Biochemist: The target is an archaeal NYN domain-containing protein, or possibly one domain of it: MKPVKSGLDSISRYLRTKKEVGRRKIGLLVDGPNILRKEFDVNLEEIRDVLKDYGNIKIGRVFLNQYASDKLVEAIENHGLEPIICSSDVDVRLAVEGMELVYNPNIDTLAIVTRDADFKPLLNKANEHGKETIIFGVEPGFSTALKNSADYVILMGKNRMSGYDDDEVKEGKLEASEFDEYNEDEYEESVEKT

The starting design is a helical minibinder of 88 residues: DIEYLKKQLRMYFEIVLIVFGIKKGPKGIIEKLYKILKALKGSGDEEVKEEIRKFIKKLKKIRDKNPEEREFIEKEIEELEEEEEKLN

What is the site like?

Structural biologist: It is mostly helical. The target's Val92, Ala95, Val96, Met99, Tyr103, Phe119, Pro121 and Leu122 offer a largely hydrophobic surface, accompanied by charged residues such as Asp89, Asp91, Glu100 and Lys125. All structures and outcomes here are computed predictions, unconfirmed by experiment.

Biochemist: What does M11A/K61E do to the starting design?

Structural biologist: It makes it less likely to bind, by the model. Neither version has a reliable placement on the target, so contacts cannot explain the drop.

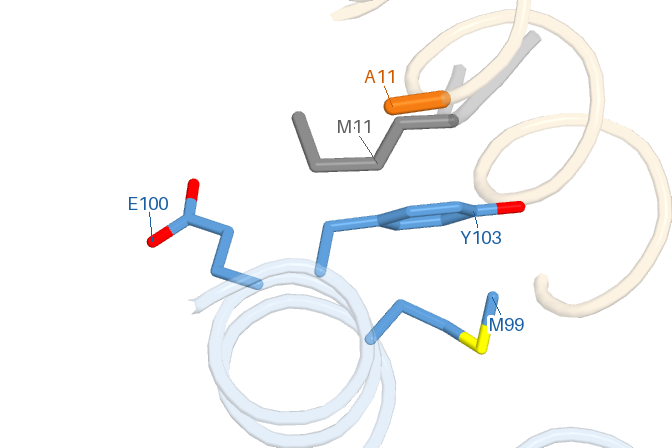
M11A is shown with target Met99, Glu100 and Tyr103, with the old side chain gray, the new one orange and target residues blue. Only one of the repeated predictions is pictured each time, with dashes for its possible hydrogen bonds; the discussion ignores those that don't recur across predictions.

Biochemist: And I18L/K24Q?

Structural biologist: This mutant is also predicted less likely to bind than the start. It reshapes a hydrophobic side chain in the binder's first helix and removes a loop charge, but its position on the target remains uncertain.

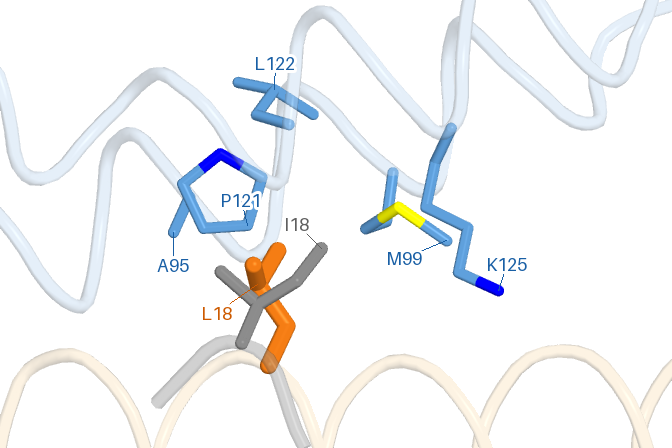
I18L is shown with target Met99, Pro121 and Leu122.

Biochemist: What about E14S, in that helix?

Structural biologist: The modelled chance of binding falls, so the starting design stays. Serine is shorter than glutamate and uncharged, but there is no dependable interface in which to interpret that.

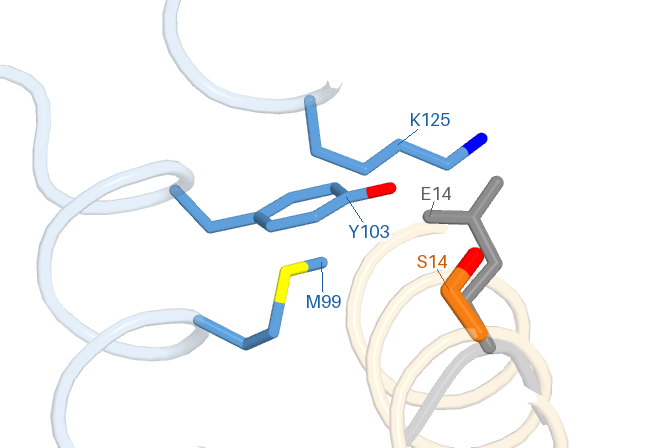
E14S appears with target Met99, Tyr103 and Lys125, the old binder overlaid on the new pose.

Biochemist: How does R10Y/P67L fare?

Structural biologist: It is about as likely to bind as the start, by the model, and is not kept. The binder's Tyr10 only grazes target Tyr103, while its Leu67, in the fourth helix, makes no consistent contact.

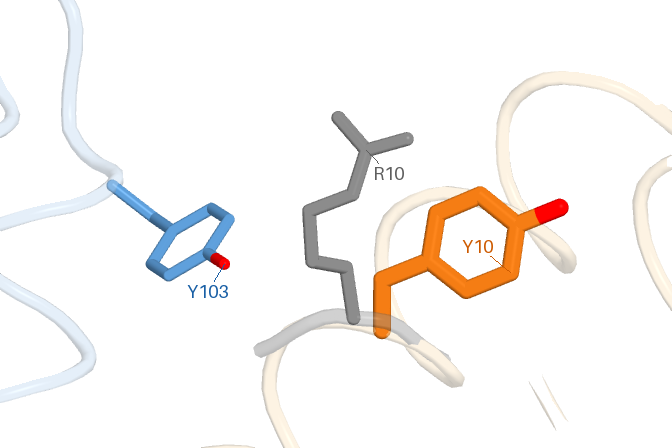
R10Y is shown with target Tyr103.

Biochemist: What happens with I18V/I29E?

Structural biologist: Binding becomes far more likely, by the model, and this is now the best design so far. The binder takes up a defined position, with Val18 of its first helix against target Met99, Pro121 and Leu122. Its Glu29, in the second helix, just brushes target Val92. Valine may fit that hydrophobic patch better than the larger isoleucine, but the substitutions arrive together, so neither can take the credit alone. Both carry forward.

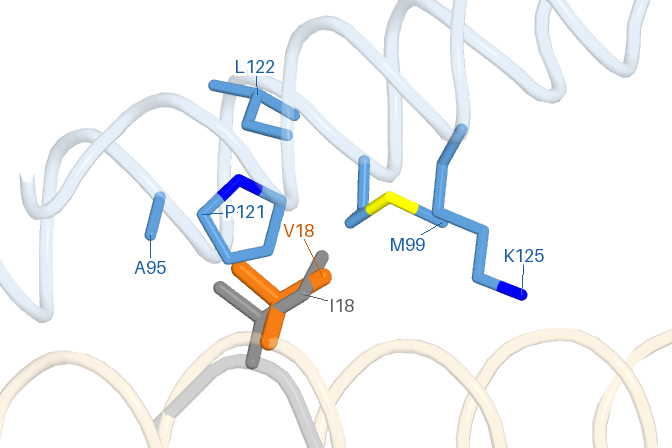
I18V is shown with target Met99, Pro121 and Leu122.

Biochemist: On that background, what does M11A do alone?

Structural biologist: The mutant is predicted far less likely to bind. The binder's Met11 lies against target Glu100 and Tyr103, and with alanine the docking becomes uncertain. A methyl group probably cannot reach the surface that methionine covers.

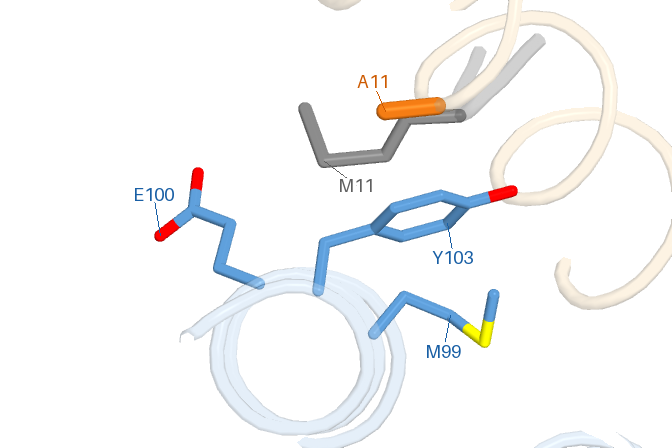
M11A is shown with target Met99, Glu100 and Tyr103.

Biochemist: And E29D, which keeps the charge?

Structural biologist: The predicted likelihood of binding drops sharply, and no clear placement remains. Aspartate is shorter and less favorable in helices, which might matter, but the faint contact between binder Glu29 and target Val92 does not explain so large an effect.

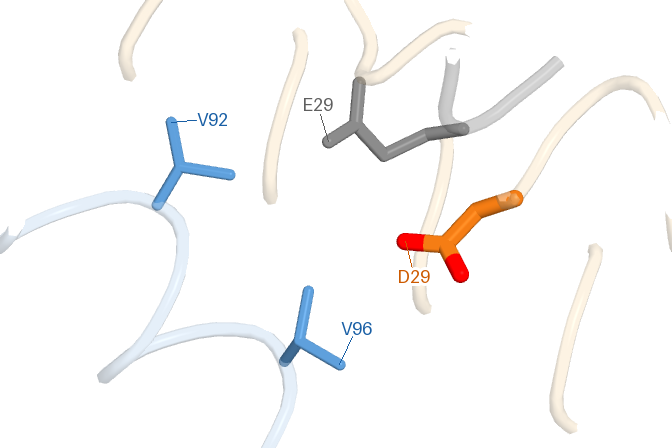
E29D is shown with target Val92 and Val96.

Biochemist: What does E14V do?

Structural biologist: It leaves the design much less likely to bind, by the model. The binder's Glu14 rests against target Met99, Tyr103 and Lys125, hydrogen-bonds to Tyr103 and His129, and forms a salt bridge with Lys125, although the target's like-charged Glu128 is close. Valine cannot supply those polar interactions, which plausibly explains why the mutant has no settled position.

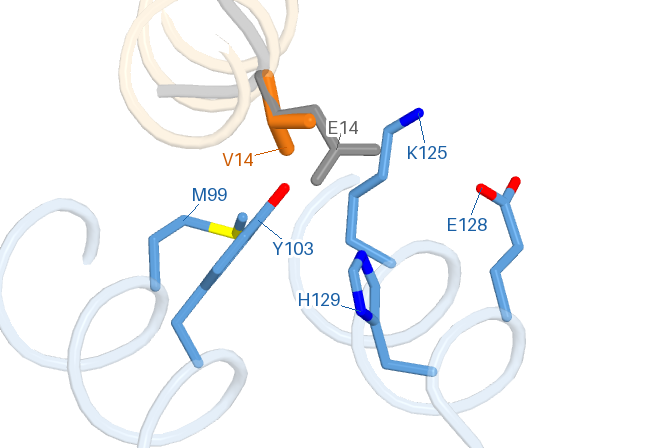
E14V, overlaid on the earlier design's pose, appears with target Tyr103, Lys125, Glu128 and His129.

Biochemist: What about K23Y, in the loop after the first helix?

Structural biologist: By the model, binding is far less likely. The binder's Lys23 forms a salt bridge with target Asp89 and leans on Val92; with tyrosine, the complex is no longer well defined. Losing a positive charge near that aspartate may be responsible, as may the bulky ring.

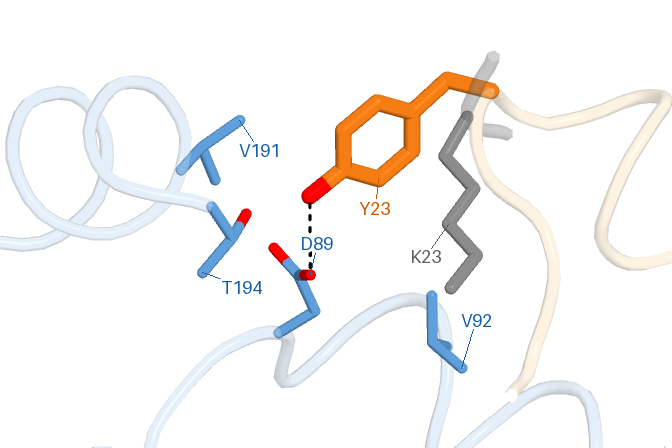
K23Y is shown with target Asp89 and Val92.

Biochemist: And I22R, next door?

Structural biologist: That mutant is much less likely to bind in the prediction. Ile22, at the end of the binder's first helix, contacts target Asp91, Val92 and Phe119, whereas the arginine version cannot be placed reliably. A charged group may be poorly tolerated on this partly hydrophobic surface, despite the nearby aspartate.

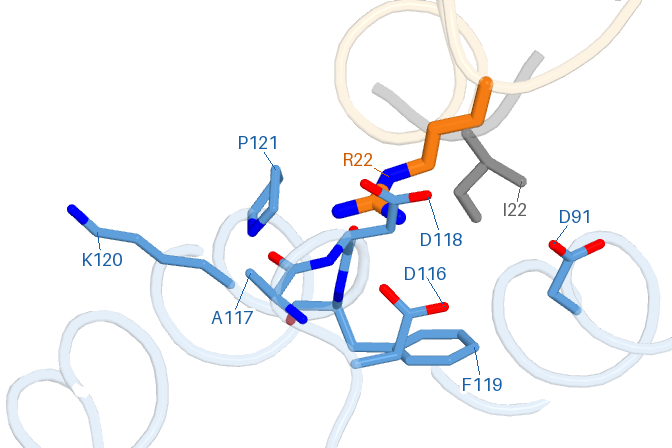
I22R, overlaid on the earlier design's pose, appears with target Asp91, Asp118 and Phe119.

Biochemist: How does I22M compare with the best design so far?

Structural biologist: It is more likely to bind, by the model, and is carried forward. The binder's Met22 still meets target Asp91 and Phe119 but trades Val92 for Ala95, so a flexible, uncharged chain seems to suit the spot. Neighbors adjust too. Binder Lys23 lets go of target Asp89 and Val92, binder Lys24 gains a salt bridge with target Asp91 and contact with Val92, and binder Val18 now reaches target Lys125.

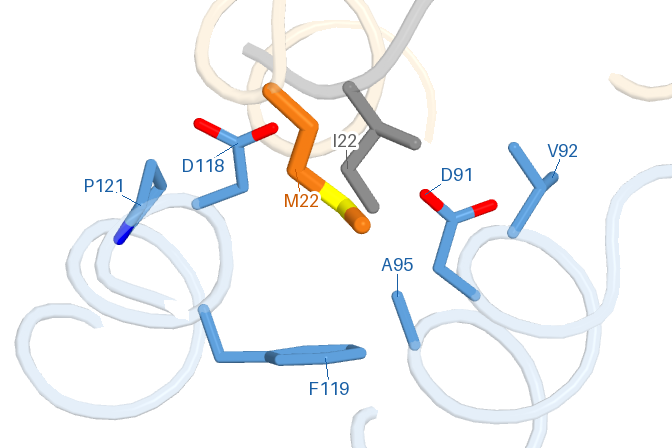
I22M is shown with target Asp91, Val92, Ala95 and Phe119.

Biochemist: What comes of adding K7L/E14H?

Structural biologist: Binding is predicted to be less likely. In the binder's first helix, Leu7 sits against target Tyr103 as lysine does. Binder His14 keeps the hydrogen bond to that tyrosine and still touches target Lys125, but lacks the salt bridge and the bond to target His129. Those losses are a plausible cause, though the paired substitutions leave it open.

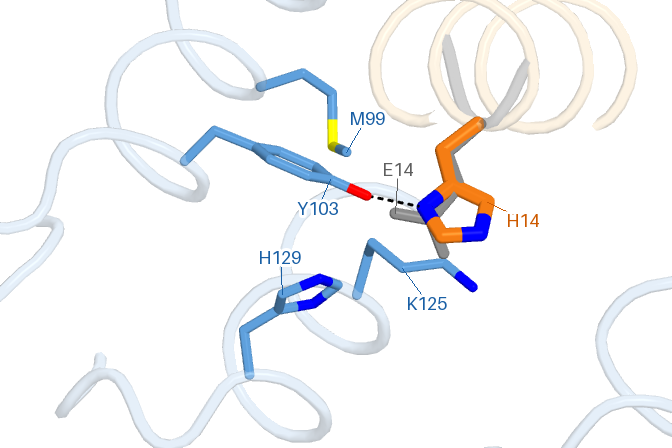
E14H appears with target Tyr103, Lys125 and His129, the old binder overlaid on the new pose.

Biochemist: And V18A/E29A?

Structural biologist: The model makes this mutant far less likely to bind. In the best design so far, Val18 nestles among target Met99, Pro121, Leu122 and Lys125, and binder Glu29 now rests on target Val96. With both trimmed to alanine, the docking is unresolved, and either loss of packing could be to blame.

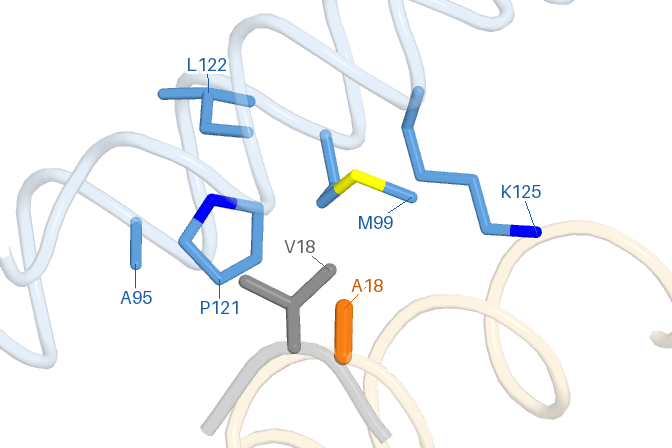
V18A is shown with target Met99, Pro121, Leu122 and Lys125.

Biochemist: What about K7M?

Structural biologist: The predicted chance of binding is essentially unchanged, and lysine stays. Both side chains lie against target Tyr103, suggesting that this contact depends more on the hydrocarbon chain than on the charge.

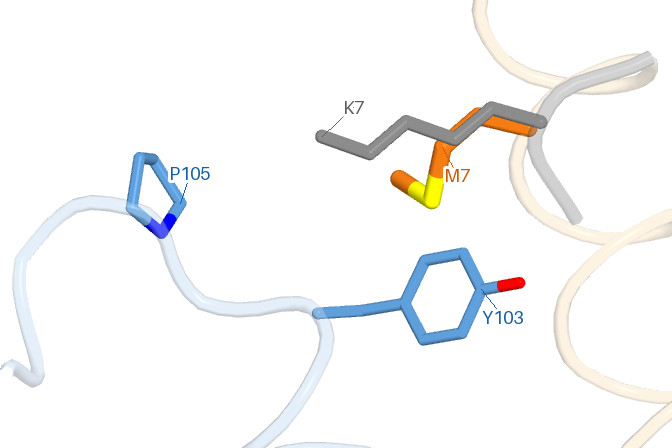
K7M is shown with target Tyr103 and Pro105.

Biochemist: How does V18L do?

Structural biologist: It is less likely to bind, by the model. The binder's Leu18 retains target Met99, Pro121 and Leu122, but touches Ala95 in place of Lys125. A new hydrogen bond from binder Lys7 to the backbone of target Tyr103 apparently does not compensate. The patch may simply be better sized for valine.

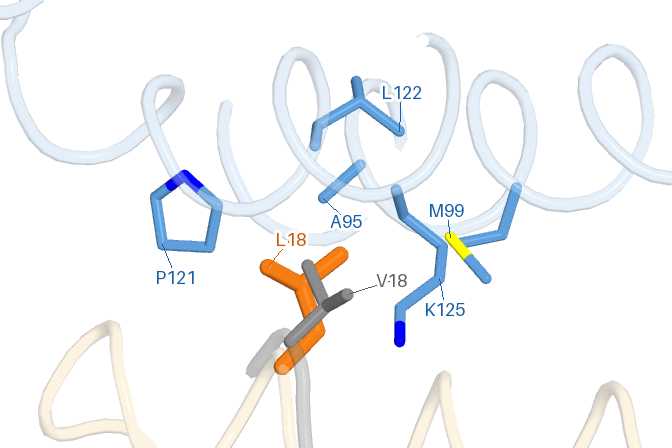
V18L is shown with target Ala95, Met99, Pro121 and Leu122.

Biochemist: And M11V/I15L, both in the first helix?

Structural biologist: Binding becomes far less likely in the prediction. Binder Val11 keeps target Tyr103 but loses Glu100, while binder Leu15 adds target Ala95 to isoleucine's contacts with Val96 and Met99. Binder Lys7 also slips off target Tyr103. Shortening Met11 may hurt, as M11A suggests, but I15L could contribute.

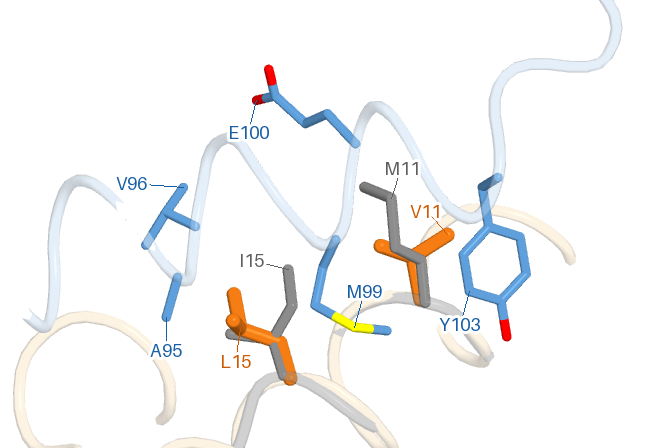
M11V/I15L is shown with target Val96, Met99, Glu100 and Tyr103.

Biochemist: Which design comes out best overall?

Structural biologist: The one carrying I18V/I22M/I29E, which has a confidently predicted interface and is far more likely to bind than the start, by the model: DIEYLKKQLRMYFEIVLVVFGMKKGPKGEIEKLYKILKALKGSGDEEVKEEIRKFIKKLKKIRDKNPEEREFIEKEIEELEEEEEKLN

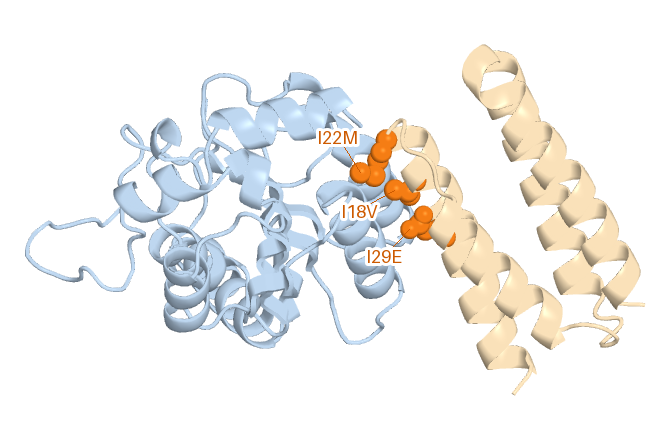
The whole final complex shows the target in pale blue and the binder in pale orange, with side chains that differ from the start as orange spheres.

Biochemist: So what does this target want from a binder?

Structural biologist: The predictions favor a helix that lays well-sized hydrophobic side chains along the site. On the binder, that means a long Met11 against target Glu100 and Tyr103, Ile15 against target Val96 and Met99, a compact Val18 at target Pro121 and Leu122, Val19 on target Val92, and a flexible Met22 by target Ala95 and Phe119.

Around these, they favor binder Glu14 bonding to target Tyr103, Lys125 and His129, and a lysine-bearing loop, whose Lys24 pairs with target Asp89 and Asp91. Binder position 29 prefers glutamate to aspartate, for unclear reasons, while position 7 accepts lysine or methionine. On the binder, the predictions argue against shortening Met11, replacing the carboxylate of Glu14, enlarging Val18, or placing arginine at 22 or tyrosine at 23.